# A nanobody against a nuclear transport factor 2 family protein

The surface this nanobody covers combines a proline- and glycine-rich loop, hydrophobic and acidic side chains on and beside nearby strands, and a short stretch of helix. It belongs to a nuclear transport factor 2 family protein from Myxococcota.

Target: MTAKLPPLLADYFAATNAHDVAAMSAAFSEGATVHDEGRDHHGLTAIRTWMKETIEKYDYQVDPLESSRTGKKAVVLVSLRGTFPGSPITLQYAFTLEGQKISRLEIG

Starting nanobody: QVQLVESGGGLVQAGGSLRLSCAASGFTSSIYIMAWYRQAPGKEREWVAAIIPGYNITKYADSVKGRFTISRDNAKNTVYLQMNSLKPEDTAVYYCYVHSRSKYWGQGTQVTVSA

In silico complex, binder last:
Amino acid sequence: MTAKLPPLLADYFAATNAHDVAAMSAAFSEGATVHDEGRDHHGLTAIRTWMKETIEKYDYQVDPLESSRTGKKAVVLVSLRGTFPGSPITLQYAFTLEGQKISRLEIG
Amino acid sequence: QVQLVESGGGLVQAGGSLRLSCAASGFTSSIYIMAWYRQAPGKEREWVAAIIPGYNITKYADSVKGRFTISRDNAKNTVYLQMNSLKPEDTAVYYCYVHSRSKYWGQGTQVTVSA
């Protein structure tokens, strides 16, 4: 069962599945941060690099399974499927939403 | 030069244990995924276990869950497969797999489990 998401996050996941880095980055604010694989990425230039690198590494598609929202935080449980052995895996995407943009994403 | 060297295979009675090792060397970029596959005579190569270091995730094929454990030694860049409660159907050539910038396979190590 696909999770019900606010339009911003639904658009982000759709852009992710299209591997469309421009559309993916449009969801983020100028000073946004991403934490993934134990590293922080600050600002849109670094985030676009992170997007390109992870697509190259894992060649993945995302399926939001469950979501919950408390204030400006949204936590989405995501099935990440790719060509890698052991696919799919389940990861948590923790979003902080500000002004109709993602200000922070933590994946773990 | 990238090299994957498997070791630890051999002959063991059903119910026994073996520990396979794969020493990975010559890598100039990060290792994204490490895995074990196996191929029994007359069958297609099948995935057994994987570790994804970036998320500290391990995954197992249903046929080996609870019996096999994949792990790694970051200092030695070595991946292991601890195989417990071995069954005759585990008999196969076991292959180390590493995905970095490219995908690399070891030459394989034979595991034979006698009844």
């Amino acid at each position: 069962m696909t999770a019900k998401l606010p339009p911003l996050l639904a658009d982000y996941f759709a852009a992710t599945n299209a591997h469309d880095v421009a559309a993916m980055s449009a969801a983020f604010s100028e000073g946004a941060t991403v934490h993934d694989e134990g590293r922080d990425h600050h600002g849109l230039t670094a985030i676009r690099t992170w997007m390109k690198e992870t697509i190259e590494k894992y060649d993945y598609q995302v399926d939001p399974l469950e979501s919950s929202r408390t204030g400006k935080k949204a936590v989405v449980l995501v099935s990440l499927r790719g060509t890698f052995p052991g696919s799919p895996i389940t990861l948590q995407y923790a979003f902080t939403l500000e002004g109709q943009k993602i200000s922070r994403l933590e994946i773990g | 030069q990238v090299q994957l060297v498997e070791s630890g295979g051999g002959l063991v009675q059903a119910g026994g244990s073996l520990r396979l090792s794969c020493a990975a060397s010559g890598f100039t970029s990060s290792i994204y995924i490490m895995a074990w596959y196996r191929q029994a005579p007359g069958k297609e190569r099948e995935w057994v276990a994987a570790i994804i270091p970036g998320y500290n995730i391990t995954k197992y094929a249903d046929s080996v869950k609870g019996r096999f454990t994949i792990s790694r030694d970051n200092a030695k860049n070595t991946v292991y497969l601890q195989m417990n409660s071995l069954k005759p159907e585990d008999t196969a050539v076991y292959y180390c797999y590493v995905h970095s910038r490219s995908k690399y396979w070891g030459q394989g190590t034979q595991v034979t489990v006698s009844a």

Residues are numbered sequentially along each chain, without an antibody numbering scheme. Each variant is made from the current lead, the best design so far, and compared with it. All structures and binding effects here are computed, not measured, and may be mistaken.

## The CDR2 loop and its neighbours

The binder's Gly54 only grazes the target's Glu37. What does G54A do?

Prediction: Affinity is about the same. Ala54 rests against Glu37, but the extra methyl group seems to add little, and glycine stays.

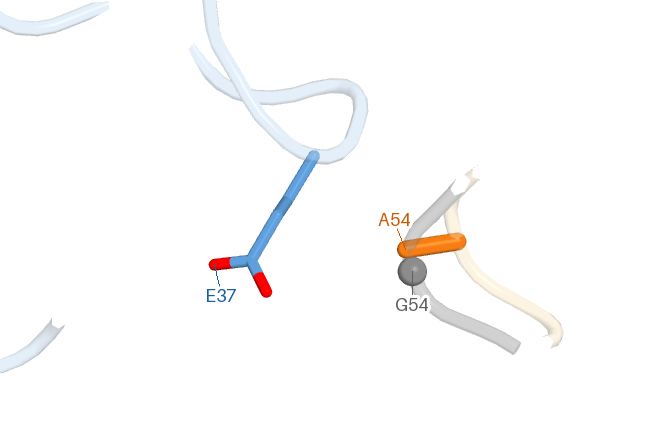
G54A beside Glu37, with the old side chain in gray, the new one in orange and target residues in blue. Throughout, dashed lines are the polar contacts of just the one model drawn; some don't hold up in repeat predictions, and the text doesn't count them.

The binder's Ile33 lies against the target's Tyr58, Phe84 and Pro85. What if I33L is combined with G54H, at the position near Glu37?

Prediction: The pair gives much lower predicted affinity. His54 touches Glu37, but Leu33 misses Tyr58, and the binder's Lys59 loses a hydrogen bond to the target's Gly86 backbone, among other shifts. Either substitution could be disturbing the fit.

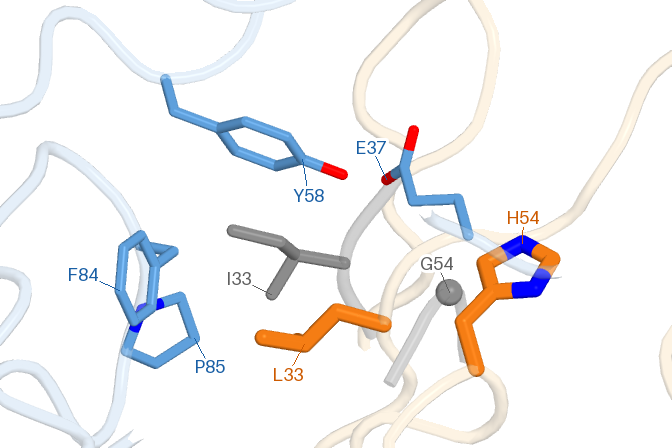
I33L and G54H with the target's Glu37, Tyr58, Phe84 and Pro85.

Ala50 of the binder sits against the target's Pro85. How does A50F fare?

Prediction: Affinity is far lower, and no reliable bound arrangement emerges. The binder's Ile33, Ala35, Tyr37, Trp47 and Tyr97 already surround that proline, probably leaving no room for another ring.

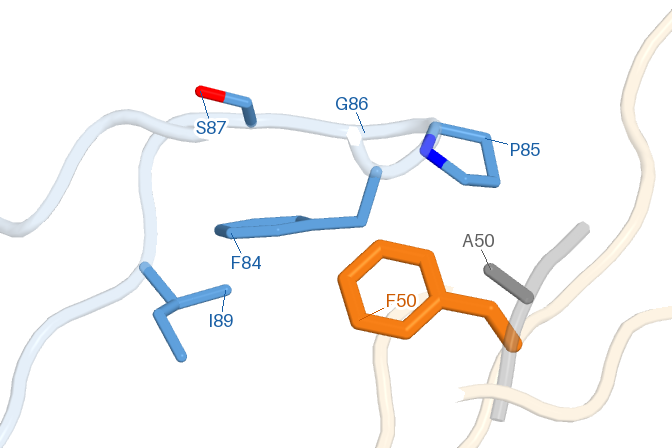
A50F near the target's loop from Phe84 to Ile89.

The binder's Tyr55 hydrogen-bonds to the target's Asp36 and leans on Asp36, Glu37 and Leu91. What follows from Y55F, which removes the hydroxyl?

Prediction: Predicted affinity is much lower, and the binder's placement becomes uncertain. Since the ring remains, the hydroxyl's bond to Asp36 is likely an important anchor.

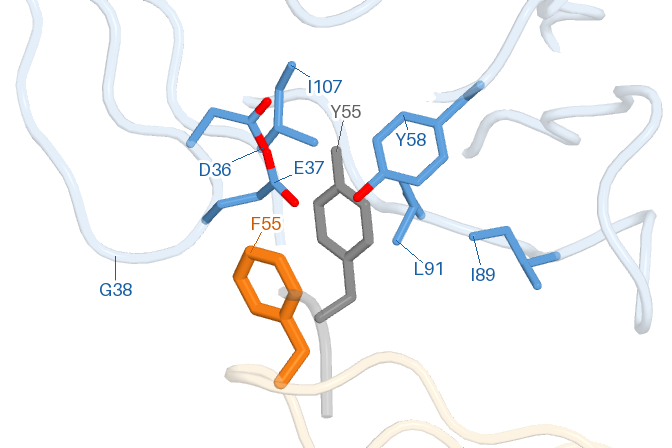
Y55F, laid onto the lead's pose, among target residues including Asp36, Glu37 and Leu91.

## The flanking loops, CDR1 and CDR3

In CDR1, the binder's Tyr32 rests on the target's Lys57. What is the effect of Y32L?

Prediction: Affinity is lower. Leu32 still touches Lys57, so the contacts do not explain the loss. A wholly nonpolar side chain may suit this charged neighbourhood poorly.

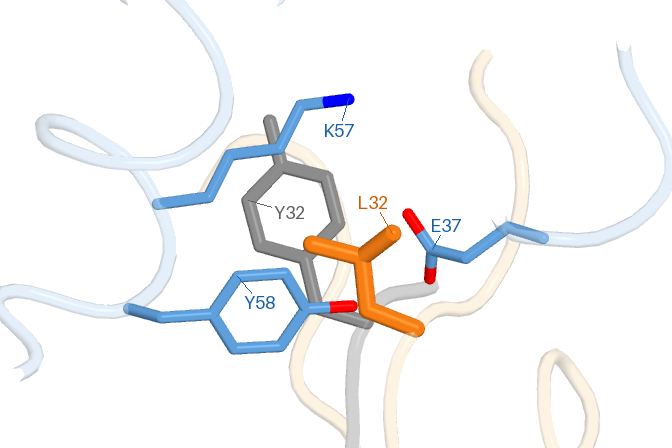
Y32L near the target's Glu37, Lys57 and Tyr58.

Ser100, in the binder's CDR3, has no consistent contact with the target. Does S100A matter?

Prediction: Affinity is essentially unchanged. Alanine finds no steady partner either, and the starting design remains the current lead.

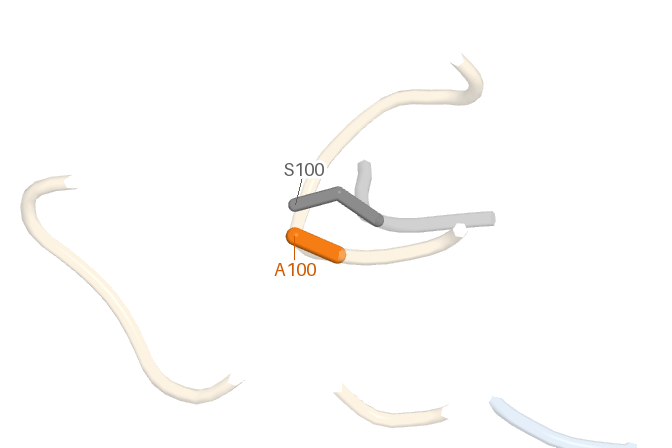
S100A, with no target residue close enough to be drawn.

## The surface around the target's Phe84 and Ile89

The binder's Ile33 touches Tyr58, Phe84 and Pro85 on the target, while its Tyr55 bonds to Asp36. What happens with I33V and Y55E together?

Prediction: Affinity is far lower, with no dependable model of the complex. Valine offers less packing surface, and glutamate would bring negative charge toward Asp36 and Glu37. Both are plausible causes, and this variant cannot separate them.

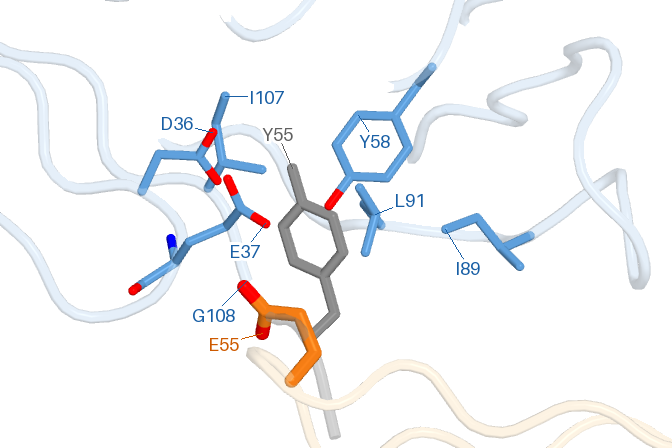
Y55E, laid onto the lead's pose, near the target's Asp36, Glu37 and Leu91.

Ile52 of the binder meets the target's Phe84 and Ile89. What does I52F bring?

Prediction: Affinity is higher, and this variant becomes the current lead. Phe52 has the same two partners, so the gain probably comes from a broad, flat ring covering these hydrophobic side chains more fully.

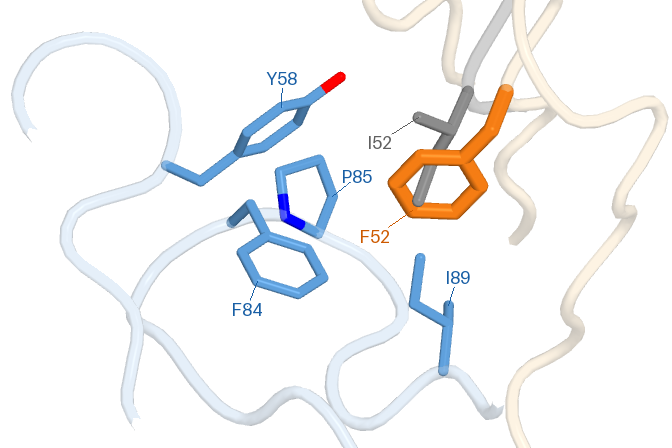
I52F with the target's Tyr58, Phe84, Pro85 and Ile89.

In this lead, the binder's Tyr32 touches the target's Lys57 and Tyr58, and Phe52 covers Phe84 and Ile89. How do Y32H and F52Y perform together?

Prediction: Their predicted affinity is lower. His32 hydrogen-bonds to the target's Glu37 and Lys57, and Tyr52 bonds to the backbone of Pro85 but leaves Phe84. The lost hydrophobic contact may outweigh the new bonds, though neither substitution is tested alone.

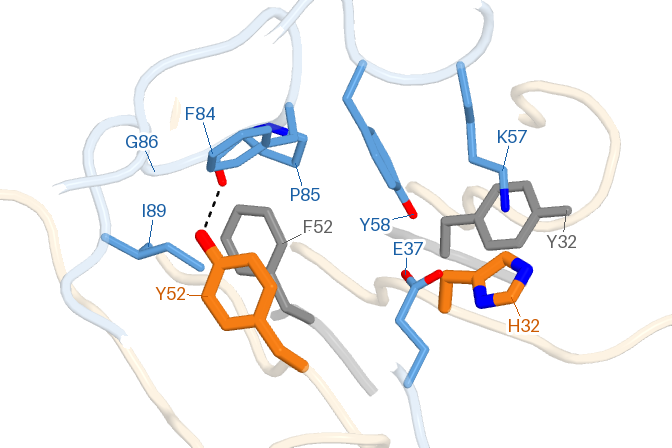
F52Y and Y32H among target residues including Glu37, Lys57, Phe84 and Pro85.

The binder's Lys59 lies along the target's Gly86 and Ile89 and hydrogen-bonds to the Pro88 backbone. What if K59G accompanies F52L, at the position facing Phe84 and Ile89?

Prediction: Affinity is much lower, and the binder has no well-defined position. Shrinking both side chains presumably weakens the hold on this loop, but each one's share is unknown.

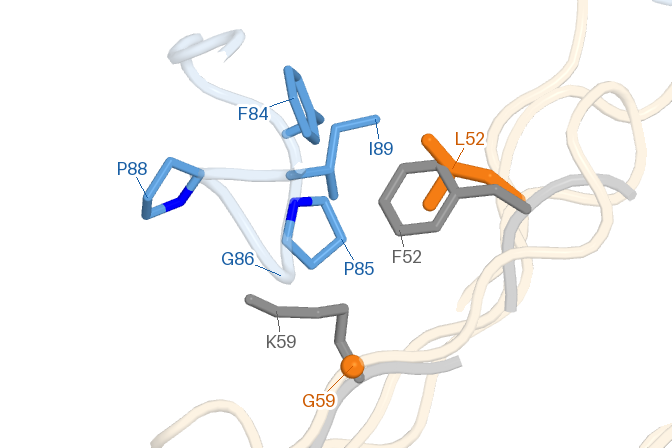
F52L and K59G beside the target's Phe84, Pro85, Gly86, Pro88 and Ile89.

## The charged rim and the adjoining CDR2 contacts

Ser30 of the binder hydrogen-bonds to the target's Arg39. What comes of S30D?

Prediction: Affinity holds about level, so the lead keeps its serine. Asp30 forms a salt bridge with Arg39, but the cost of stripping water from two charges may offset their attraction.

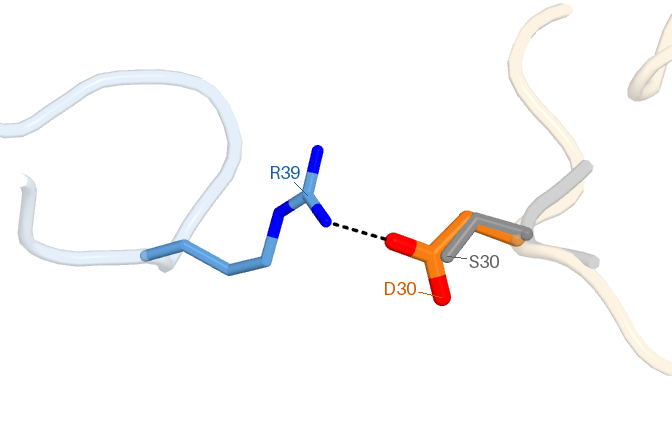
S30D beside the target's Arg39.

Where the binder's Tyr32 lies against the target's Lys57 and Tyr58, what does the larger ring of Y32W do?

Prediction: There is little change in predicted affinity, and the lead stands. Trp32 merely brushes Tyr58, which suggests that tyrosine's packing here is replaceable.

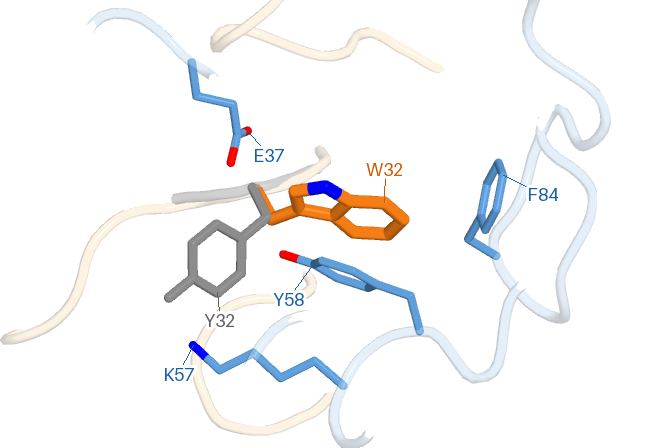
Y32W near the target's Glu37, Lys57, Tyr58 and Phe84.

How does F52N affect the binder position that covers the target's Phe84 and Ile89?

Prediction: Affinity is far lower, and the complex cannot be modelled with confidence. A small polar amide is probably a poor partner for two hydrophobic side chains.

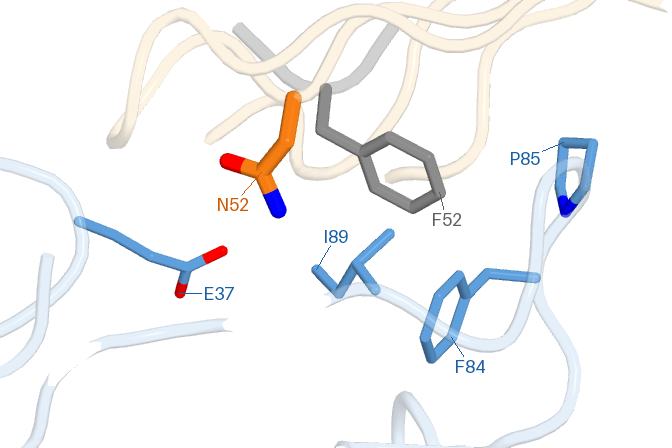
F52N with the target's Glu37, Phe84, Pro85 and Ile89.

The binder's Phe52 rests on Phe84 and Ile89 of the target, and Tyr55 bonds to Asp36. What results from F52L with Y55L?

Prediction: This combination has much lower predicted affinity and no trustworthy binding geometry. Leucine cannot bond to Asp36 through its side chain, which might suffice to explain the result given Y55F. The effect of Leu52 remains unresolved.

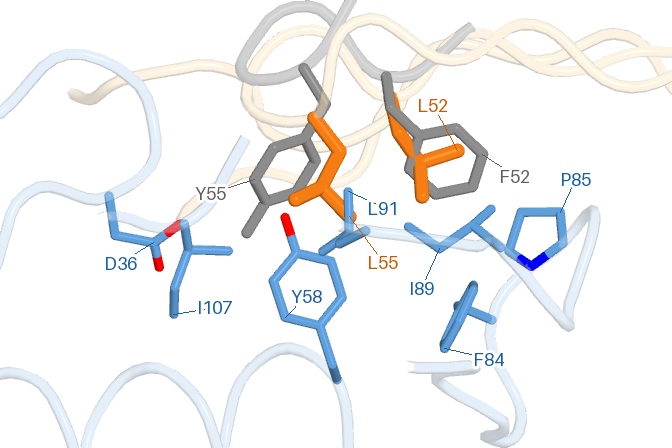
Y55L and F52L, laid onto the lead's pose, near the target's Asp36, Phe84, Ile89 and Leu91.

The binder's Ser30 bonds to the target's Arg39, and Tyr32 touches Lys57 and Tyr58. What happens when S30D is paired with Y32N?

Prediction: Affinity is higher, and both substitutions enter the current lead. Asp30 forms its salt bridge, while Asn32 hydrogen-bonds to the target's Glu37 and Lys57, as an amide that both donates and accepts can. The binder's Tyr55 also reaches the target's Ile107 and Gly108, and its His99 meets Tyr58.

Since S30D alone changes little, the gain probably comes from Asn32 or from the pairing. His32 makes similar bonds in a variant with lower predicted affinity, but that one also carries F52Y.

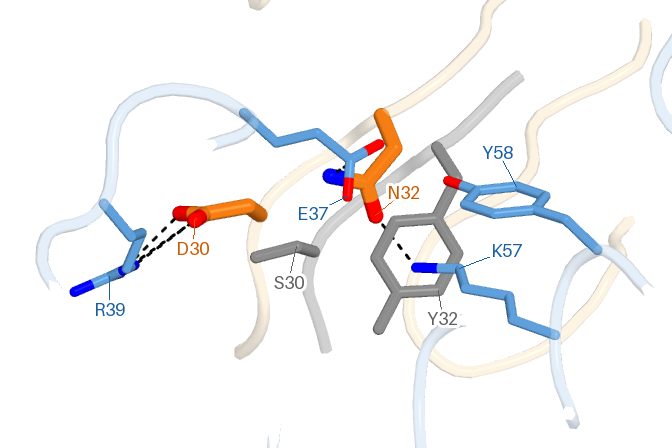
Y32N and S30D with the target's Glu37, Arg39, Lys57 and Tyr58.

The backbone of the binder's Ser100 now hydrogen-bonds to the target's Lys57. What does S100Q do?

Prediction: With glutamine, predicted affinity is lower, so serine stays. The backbone bond persists, and the contacts offer no explanation.

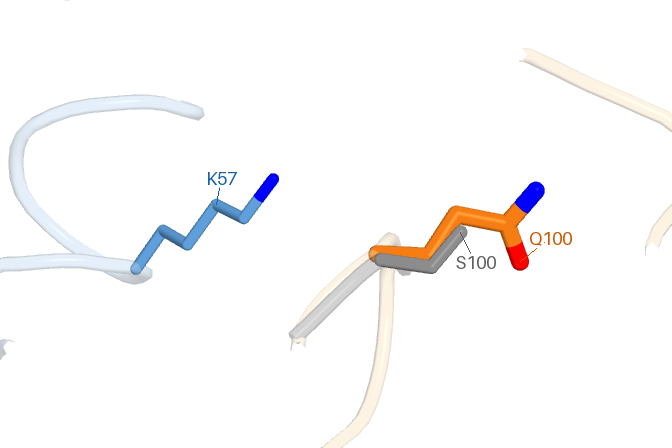
S100Q beside the target's Lys57.

## The whole interface

The best design carries S30D, Y32N and I52F. Its predicted affinity is much higher than that of the starting nanobody, and its interface is modelled with confidence.

Final nanobody: QVQLVESGGGLVQAGGSLRLSCAASGFTSDINIMAWYRQAPGKEREWVAAIFPGYNITKYADSVKGRFTISRDNAKNTVYLQMNSLKPEDTAVYYCYVHSRSKYWGQGTQVTVSA

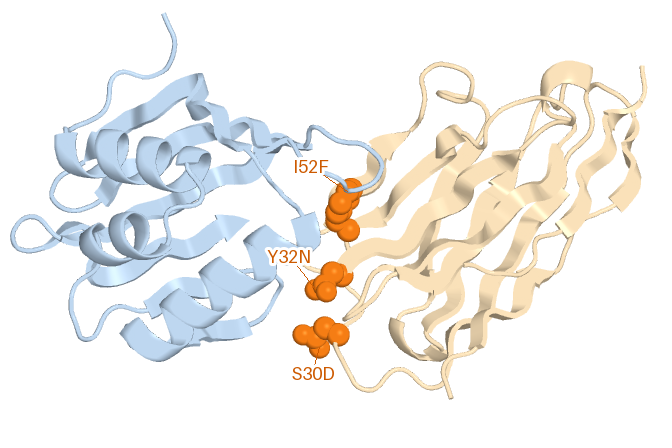
The final complex, with the target in pale blue, the binder in pale orange and the side chains that differ from the start as orange spheres.

What does this target want from a binder? The predictions favor phenylalanine at binder position 52, over the target's Phe84 and Ile89, and tyrosine at 55, bonded to Asp36. They favor a small residue at 50, within the cluster enclosing the target's Pro85. The binder's Ile33 and Lys59 also hold that loop, though neither is varied alone. At the rim, they favor Asn32 between the target's Glu37 and Lys57, together with Asp30 facing Arg39.

The predictions argue against bulk at binder position 50, a small polar residue at 52, losing the hydroxyl at 55, leucine at 32 and glutamine at 100. An added hydrogen bond or salt bridge does not by itself ensure higher predicted affinity, and polar contacts appear most useful when the hydrophobic packing stays intact.